# Designing a minibinder against a bdelloid GH18 domain-containing protein

The target was a GH18 domain-containing protein from Bdelloidea.

Target sequence: MRIPLFARTFLLARPDLNDLRSPITGNGTEGPFTRSAGFLSYFEVCLLQSDSDWKIRSVVPGAESQYMFKDKEWISFDTIESVRKRAAYVVANSLGGMFVWSLDMDDFNGSFCHKGPYPYIKNSLSLLPSTLVSYA

Starting binder: GEERIFRFELSDKNDKFRLTIDIRISYDPDDDDRLYIQVEFRLFPTSRPDRFFYSAAMQRSFRADDEDAIRIIIQNILLALDLLKDYLEKLSPQ

Backbone model:
């Protein structure tokens, strides 16, 4: 299973139409670290969430994936819990393993998400040992 | 452009699992002041080195004189190594 540690970002056509199927006009504004329109690292998503003007929604009620928006900016992302649940899915269905891309998109030193170093990578590892011991 | 490849390997105390770190550094063929680095960590059973169960990787382009980019890359590698080495040591029952 491939796990990307970056969010996809978009510009809404109208700020008041901001659900999952809302019209878009292009890629979201580049972040200060990744500097590429249309995506943000997960540590940049954490950085933005310190601004309470962002509105955060679940994709569906109880869903692991979320989106957030502010004015015309719209960001789709996974949570640490979402990554943990994907690791559990790999174990429960005896999939071959996980590939995480990219190390430098996680909060590697813990400065942005305030959940210790590499919170996404740490949680992607939490369920793998028991299955892989029986697999080997 | 010349390419340098470094490979490091660690095992748990019972040598049932291993962690490899592959580092590839090369010059950009179109800009000799720019470097390209690829880093991949892999965890696998010692008996099946072709069957890794976890991989985490990154890829960066940076200028050779960009001290801040180099520092960040080194931090990524060292902190990831600390995390994955701790995990490797916990994989084997005592």
């Amino acid at each position: 299973m491939r796990i990307p540690l970056f969010a996809r970002t978009f510009l809404l056509a109208r700020p008041d139409l901001n659900d999952l199927r809302s019209p878009i006009t292009g890629n979201g504004t580049e972040g200060p670290f990744t500097r590429s329109a249309g995506f943000l690292s997960y540590f940049e998503v954490c950085l933005l969430q310190s601004d309470s003007d962002w509105k955060i929604r679940s994709v569906v009620p109880g869903a692991e994936s979320q989106y957030m928006f502010k004015d015309k900016e719209w960001i789709s992302f996974d949570t640490i819990e979402s990554v943990r649940k994907r690791a559990a899915y790999v174990v429960a269905n005896s999939l071959g393993g996980m590939f995480v891309w990219s190390l430098d998109m996680d909060d590697f030193n813990g400065s942005f998400c305030h959940k210790g170093p590499y919170p996404y990578i740490k949680n992607s590892l939490s369920l793998l040992p028991s299955t892989l011991v029986s697999y080997a | 452009g010349e390419e340098r490849i470094f490979r490091f390997e660690l095992s748990d105390k019972n040598d049932k699992f291993r962690l490899t770190i592959d580092i590839r550094i090369s010059y950009d063929p179109d800009d000799d002041d720019r470097l390209y680095i690829q880093v991949e960590f892999r965890l696998f059973p010692t008996s099946r080195p072709d069957r890794f169960f976890y991989s985490a990787a990154m890829q960066r382009s940076f200028r050779a004189d960009d001290e801040d980019a180099i520092r960040i890359i080194i931090q990524n590698i060292l902190l990831a190594l600390d995390l994955l080495k701790d995990y490797l040591e916990k994989l084997s029952p005592q």

All structures were computed, and the binding outcomes drawn from them are predictions rather than measurements.

## Step 1

The binder's helix received p.Asn76Asp and p.Leu84Phe. Asn76 had touched target Asp104 and Phe108 and hydrogen-bonded to Tyr118, while Leu84 lay against target Leu125. Swapped into the starting design, our reference, the pair greatly impaired predicted binding and was dropped.

Phe84 still met target Leu125, but Asp76 lost the Asp104 contact and its side-chain bond to Tyr118. Repulsion between neighboring carboxylates seemed likely, though the bulkier Phe84 may have contributed.

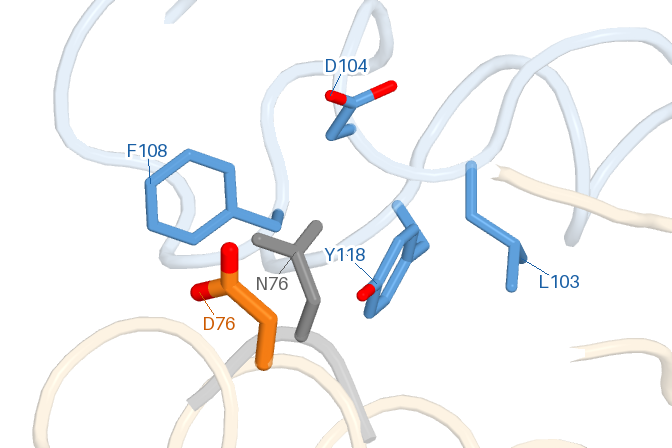
Binder p.Asn76Asp, with the old side chain gray, the new one orange, and target Leu103, Asp104, Phe108 and Tyr118 blue. These views use one predicted model apiece and draw its polar contacts as dashes; the description keeps to bonds found in a majority of the models.

## Step 2

Next came p.Ala80Gln and p.Leu91Phe, at helix positions touching target Tyr118 and Pro129, respectively. Against the reference, predicted binding was about equivalent, and neither was kept.

Gln80 additionally reached target Leu103, and Phe91 stayed on target Pro129. Both sites apparently accommodated these larger residues without net benefit.

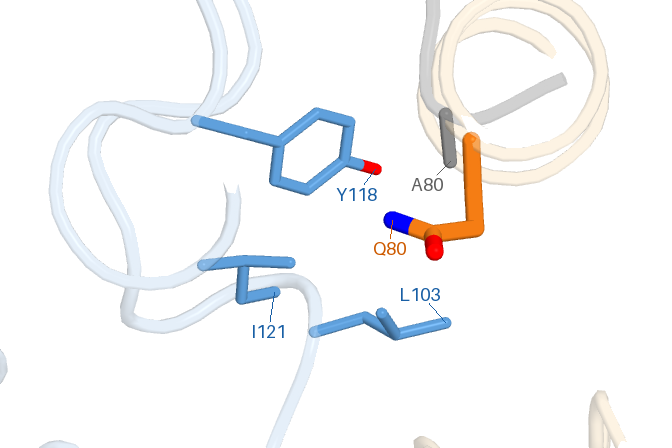
Binder p.Ala80Gln beside target Leu103, Tyr118 and Ile121.

## Step 3

This step combined p.Ala57Pro with p.Ala80Ile. Ala57, on the binder's fourth strand, had made backbone hydrogen bonds with target Val100 and Leu103 and touched Phe99 and Trp101; Ala80 faced target Tyr118. The predicted verdict on binding was strongly unfavorable, so the reference stood.

Lacking an amide hydrogen, Pro57 lost the bond to target Val100. Ile80 added contacts with target Leu103 and Ile121, but its branched side chain may have crowded the helix, which lost contacts nearby. Either substitution could have been responsible.

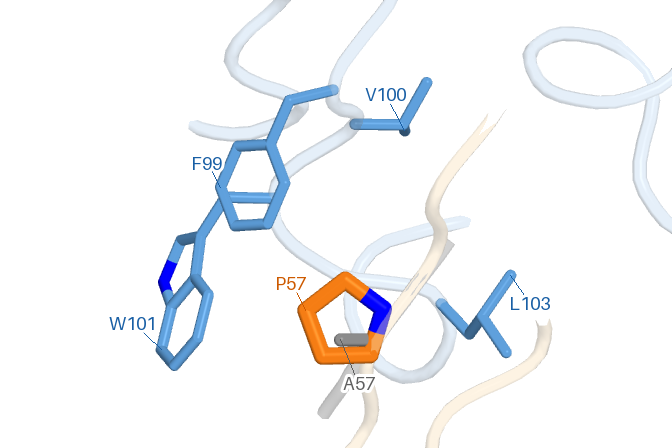
Binder p.Ala57Pro against target Phe99, Val100, Trp101 and Leu103.

## Step 4

Here p.Phe52Met, p.Ala56Asp, p.Ala57Phe and p.Asn76Asp came together. Loop residue Phe52 had grazed target Gly96, Ala56 touched target Leu103, Ala57 paired with the target strand, and Asn76 bonded to target Tyr118. For this variant, the modeled interface bound far worse, and it was discarded.

No reliable pose emerged. Burying Asp56 beside a leucine was one plausible cost.

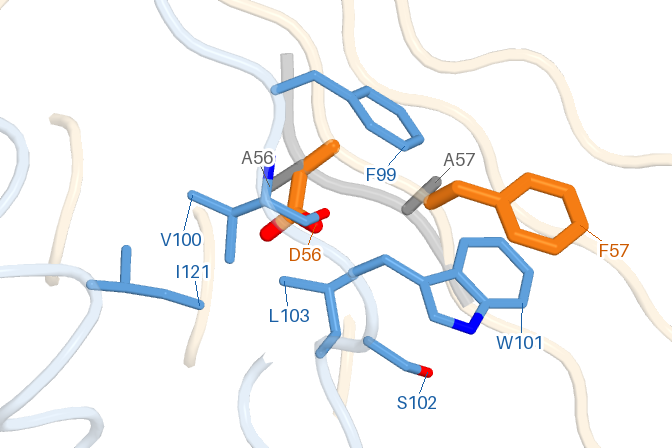
Binder p.Ala57Phe and p.Ala56Asp, laid onto the reference pose, near target Phe99, Trp101, Leu103 and Ile121.

## Step 5

The strand took p.Ala57Pro and p.Arg60Lys, and the helix p.Leu79Asn and p.Ala80Gly. Ala57 had paired with the target backbone, and Arg60 formed a salt bridge with target Asp104. Leu79 touched target Phe108, Asn109 and Tyr118, sharing the last with Ala80. By the model's reckoning, this was a much weaker binder than the reference, which stayed.

The binder could not be placed with confidence. Asparagine and glycine both favor helices poorly and offer less nonpolar surface, which may have mattered.

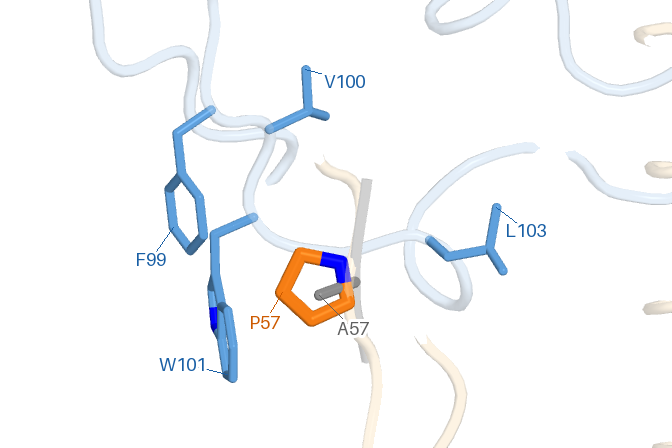
Binder p.Ala57Pro with target Phe99, Val100, Trp101 and Leu103.

## Step 6

The substitutions were p.Ser55Gln, p.Ala57Pro, p.Gln59Leu and p.Tyr87Phe. Ser55 and Ala57 had paired with the target strand, Gln59 rested on target Trp101, and helical Tyr87 bonded to the backbone of target Leu125. This binder was a weaker predicted hit than the reference and was set aside.

Gln55 preserved its backbone pairing, but Pro57 lost the bond to target Val100, Leu59 left Trp101, and Phe87 lacked the hydroxyl for bonding to Leu125. These losses probably added up.

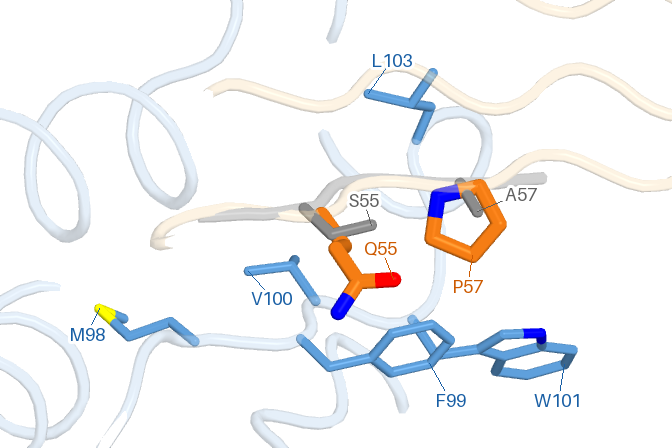
Binder p.Ala57Pro and p.Ser55Gln along target Met98 to Trp101 and Leu103.

## Step 7

The helix received p.Gln75Asp and p.Leu91Ile, where the old residues had touched target Phe108 and Pro129, respectively. Swapped into the reference, the pair boosted predicted binding, and both were carried forward.

Asp75 only brushed target Phe108, and Ile91 made no consistent contact, so the contacts did not explain the gain.

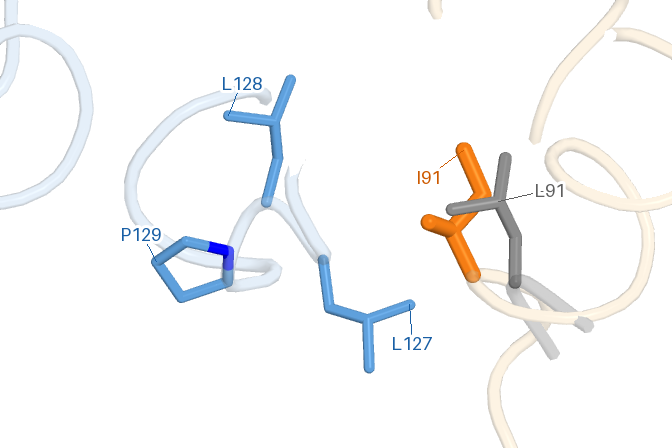
Binder p.Leu91Ile near target Leu127, Leu128 and Pro129.

## Step 8

This step brought p.Tyr54Phe, p.Ala56Val, p.Ala57Pro and p.Asn76Ile. Strand residue Tyr54 had lain among target Met98, Val100 and Leu125, hydrogen-bonding to Ser124. Ala56 touched target Leu103, Ala57 paired with the target strand, and Asn76 bonded to target Tyr118. Against the reference, predicted binding was stronger, and this became the new reference.

Phe54 gave up the Ser124 bond and contacted target Ile121 and Leu128. Val56 added target Val100 and Ser102, while Ile76 reached target Leu103 and kept its backbone bond to Tyr118. Pro57 again lacked the Val100 bond. Fuller hydrophobic packing seemingly outweighed the lost hydrogen bonds, though no single substitution could be credited.

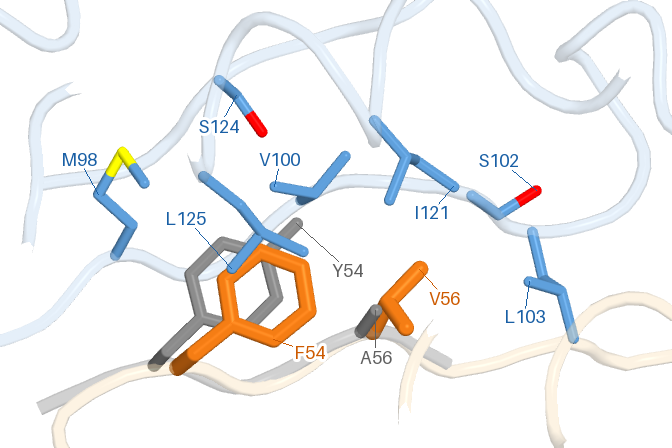
Binder p.Tyr54Phe and p.Ala56Val among target Met98, Val100, Leu103, Ile121, Ser124 and Leu125.

## Step 9

Next were p.Arg51Tyr, p.Pro57Ile, p.Met58Arg and p.Ala80Trp. Loop residue Arg51 had no stable partner, Pro57 touched target Phe99 and Trp101, Met58 target Leu103 and Asp104, and Ala80 target Leu103 and Tyr118. The computed verdict was heavily unfavorable, and none was retained.

Without a dependable pose, I could only suspect that Trp80 was too large, or that Arg58 brought charge against target Leu103.

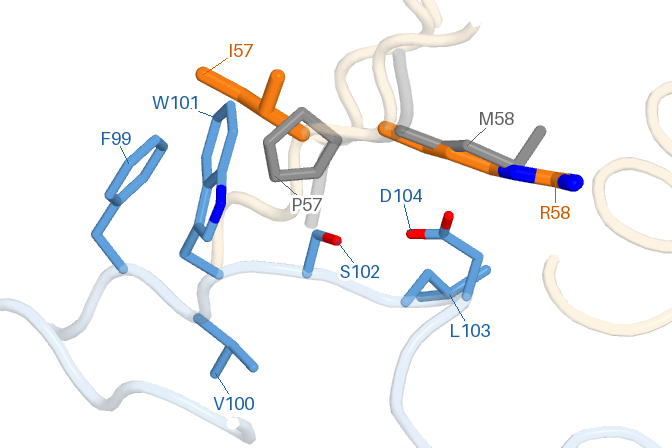
Binder p.Pro57Ile and p.Met58Arg along target Phe99 to Asp104.

## Step 10

Here p.Leu43Asn accompanied p.Tyr87Ser. Leu43, on the third strand, had skimmed target Leu125; Tyr87 bonded to that residue's backbone and covered it and target Leu132. The variant was predicted to bind far worse, leaving the reference unchanged.

Its placement was uncertain. Smaller polar residues probably stripped the cover from target Leu125, and Asn43 may also have unsettled the binder's fold.

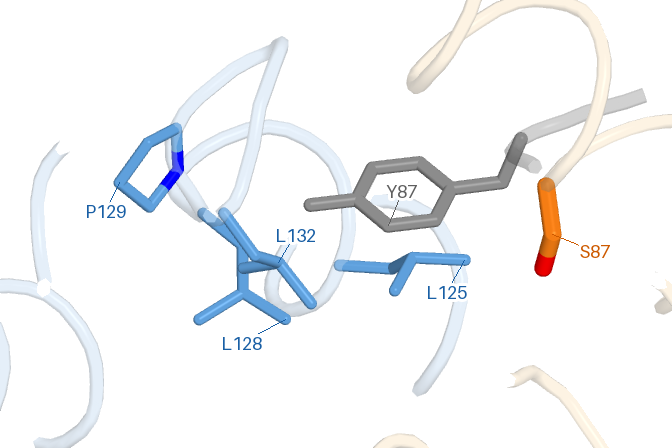
Binder p.Tyr87Ser beside target Leu125, Leu128, Pro129 and Leu132.

## Step 11

This variant carried p.Phe52Met, p.Phe54Val, p.Ser55Gly and p.Tyr87Glu. Phe52 had grazed target Gly97 and Met98, Phe54 sat between the target's strand and helix, Ser55 paired with that strand, and Tyr87 held target Leu125. The model reckoned it a far weaker binder, so it was dropped.

The pose shifted. Met52 gained a backbone bond to target Gly97 and Gly55 stayed paired, but Val54 lost target Val100 and Ile121, and Glu87 its bond to target Leu125. Binder Arg60's salt bridge also broke. Losing the aromatic rings plausibly let the binder slip.

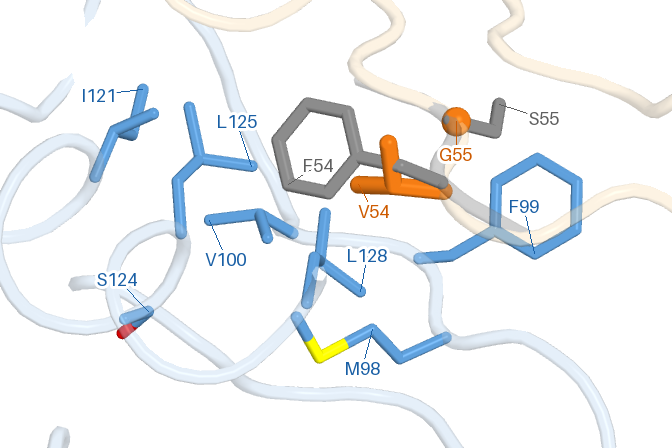
Binder p.Phe54Val and p.Ser55Gly with target Met98, Val100, Ile121, Leu125 and Leu128.

## Step 12

The pair was p.Met58Lys and p.Asp75Leu. Met58 had lain across target Leu103 and Asp104, and Asp75 just reached target Phe108. This binder was a much weaker predicted hit, and the reference held.

No convincing complex formed in the model. As with arginine earlier, a charge at binder position 58 seemed a poor replacement for methionine's packing, despite the nearby aspartate, although Leu75 could not be excluded.

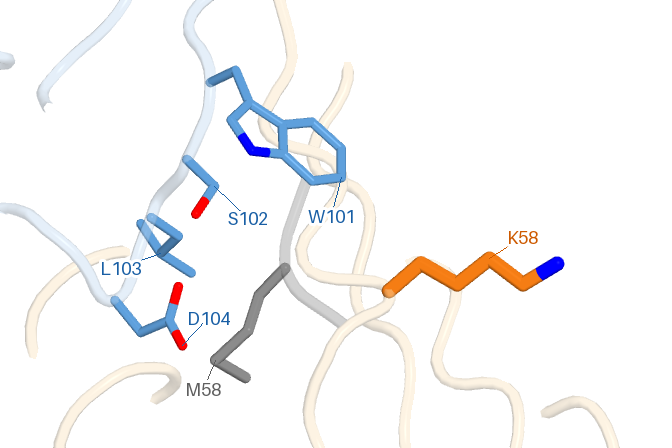
Binder p.Met58Lys, superposed on the reference pose, near target Trp101 to Asp104.

## Step 13

Then came p.Ser61Val and p.Ile72Met. Strand residue Ser61 had no lasting contact, and helical Ile72 lightly touched target Phe108. Placed in the reference, they left predicted binding essentially unaltered and were not adopted.

Met72 settled against target Phe108 while Val61 remained unengaged, suggesting that extra packing at this rim was worth little.

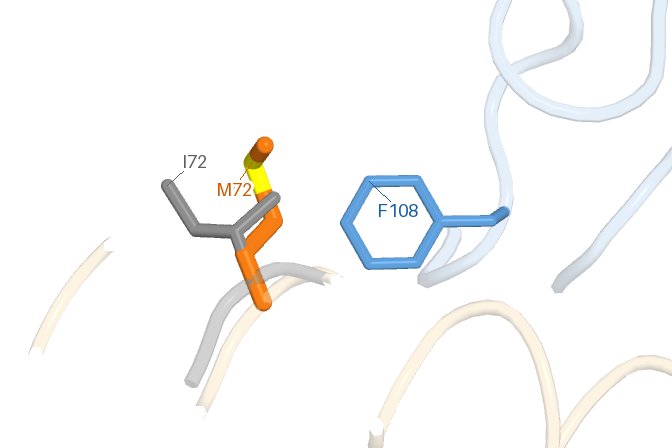
Binder p.Ile72Met beside target Phe108.

## Step 14

This step paired p.Phe53Leu with p.Leu83Met. Phe53 had made a backbone bond with target Met98 and touched Leu132; helical Leu83 met target Tyr118, Ile121 and Lys122. Predicted binding was roughly equivalent to that of the reference, which remained.

Both replacements preserved those contacts, and Leu53 added target Tyr135. Hydrophobic character probably mattered more here than exact shape.

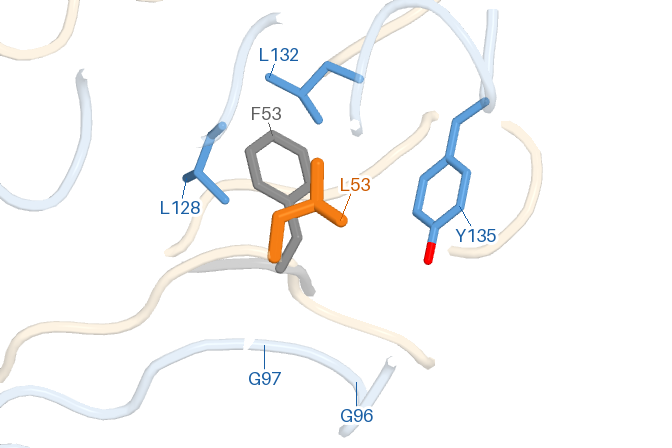
Binder p.Phe53Leu near target Gly97, Leu128, Leu132 and Tyr135.

## Step 15

The binder's sheet received p.Glu40Phe and p.Met58Arg. Glu40 had brushed target Phe99, while Met58 covered target Leu103 and Asp104. The predicted verdict was sharply unfavorable, and both were discarded.

There was no trustworthy pose. Another loss with a cation at binder position 58 strengthened the suspicion against it, though that change was never tested alone.

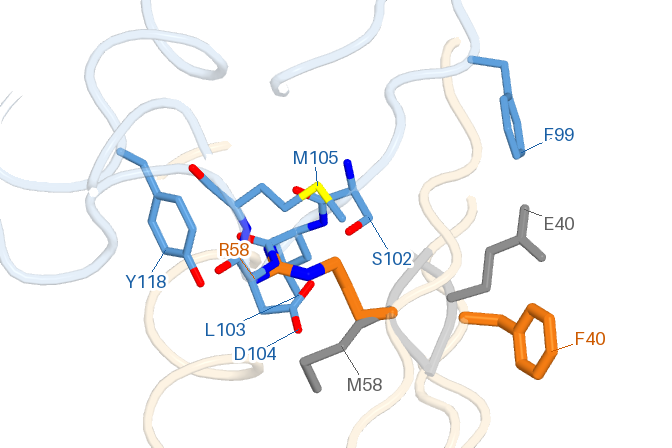
Binder p.Met58Arg and p.Glu40Phe, laid onto the reference pose, near target Phe99, Leu103, Asp104 and Tyr118.

## Step 16

The substitutions were p.Phe41Tyr, p.Leu43Arg, p.Phe52Trp and p.Phe53Leu. Third-strand Phe41 had contacted target Leu103, Leu43 skimmed target Leu125, Phe52 grazed target Gly97 and Met98, and Phe53 paired with Met98. The modeled interface bound far worse, so the reference stayed.

The binding mode was unresolved. Since Leu53 had been tolerated, suspicion fell on the others, particularly a charged Arg43 in nonpolar surroundings.

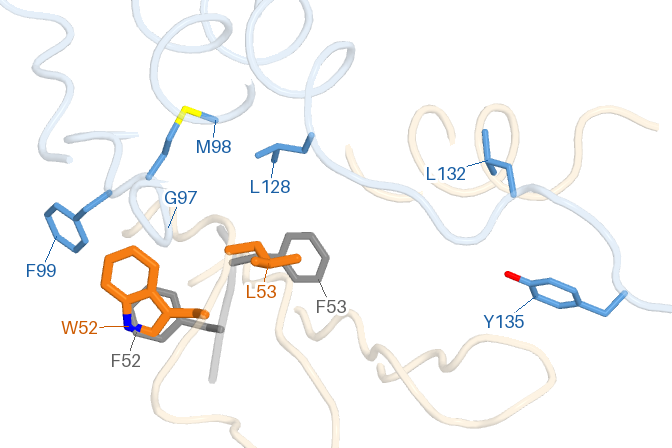
Binder p.Phe53Leu and p.Phe52Trp near target Gly97, Met98, Leu132 and Tyr135.

## Step 17

Here p.Arg51Pro joined p.Val56Pro. Arg51 had no regular partner, whereas Val56 nestled against target Val100, Ser102 and Leu103. By the model's reckoning, this was a far weaker binder, and it was not kept.

No pose was credible. A proline directly before binder Pro57 may have distorted the pairing strand, though Pro51 could also have strained its loop.

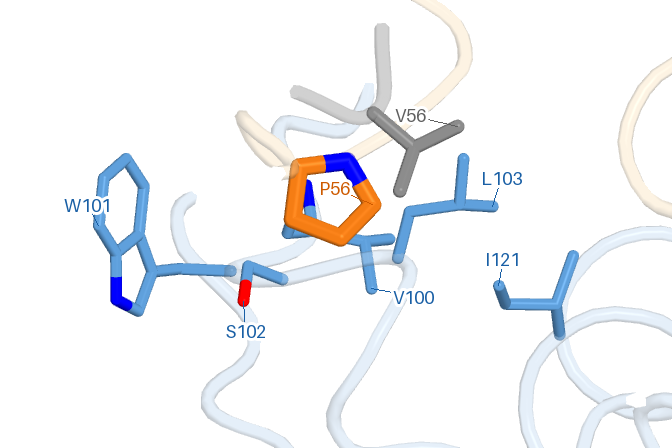
Binder p.Val56Pro, superposed on the reference pose, beside target Val100 to Leu103 and Ile121.

## The best design

The step 8 design finished best, with a confidently modeled interface and far better predicted binding than the start. It carried p.Tyr54Phe, p.Ala56Val, p.Ala57Pro, p.Gln75Asp, p.Asn76Ile and p.Leu91Ile.

Final binder: GEERIFRFELSDKNDKFRLTIDIRISYDPDDDDRLYIQVEFRLFPTSRPDRFFFSVPMQRSFRADDEDAIRIIIDIILLALDLLKDYLEKISPQ

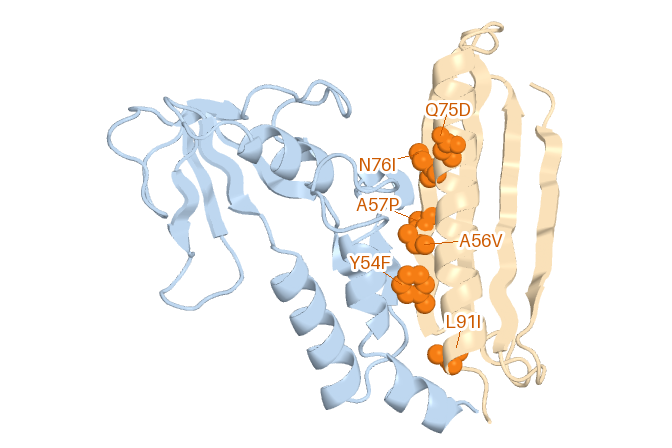
The final complex, with the target pale blue, the binder pale orange, and side chains that differ from the start as orange spheres.

## What this target wants

The predictions favor a binder strand whose backbone, at positions 53, 55 and 57, pairs with target Met98, Val100 and Leu103. Around it they favor nonpolar packing: Phe54 between the target's strand and helix, Val56 and Met58 on target Leu103, and compact Pro57 on target Phe99 and Trp101. That proline succeeded only alongside Phe54, Val56 and Ile76. Binder Gln59 rests on target Trp101, and Arg60 supplies a salt bridge to target Asp104.

On the binder's helix, they favor hydrophobic residues at 76, 79 and 83 around target Phe108 and Tyr118, alanine at 80 (glutamine was tolerated), and tyrosine at 87 to cover and hydrogen-bond target Leu125.

Because substitutions came in groups, the warnings are inferences. The predictions disfavor binder aspartate at 56 or 76, positive charge at 58, polar residues at 43, proline at 56, glycine or bulky hydrophobes at 80, and loss of the aromatic rings at 54 and 87.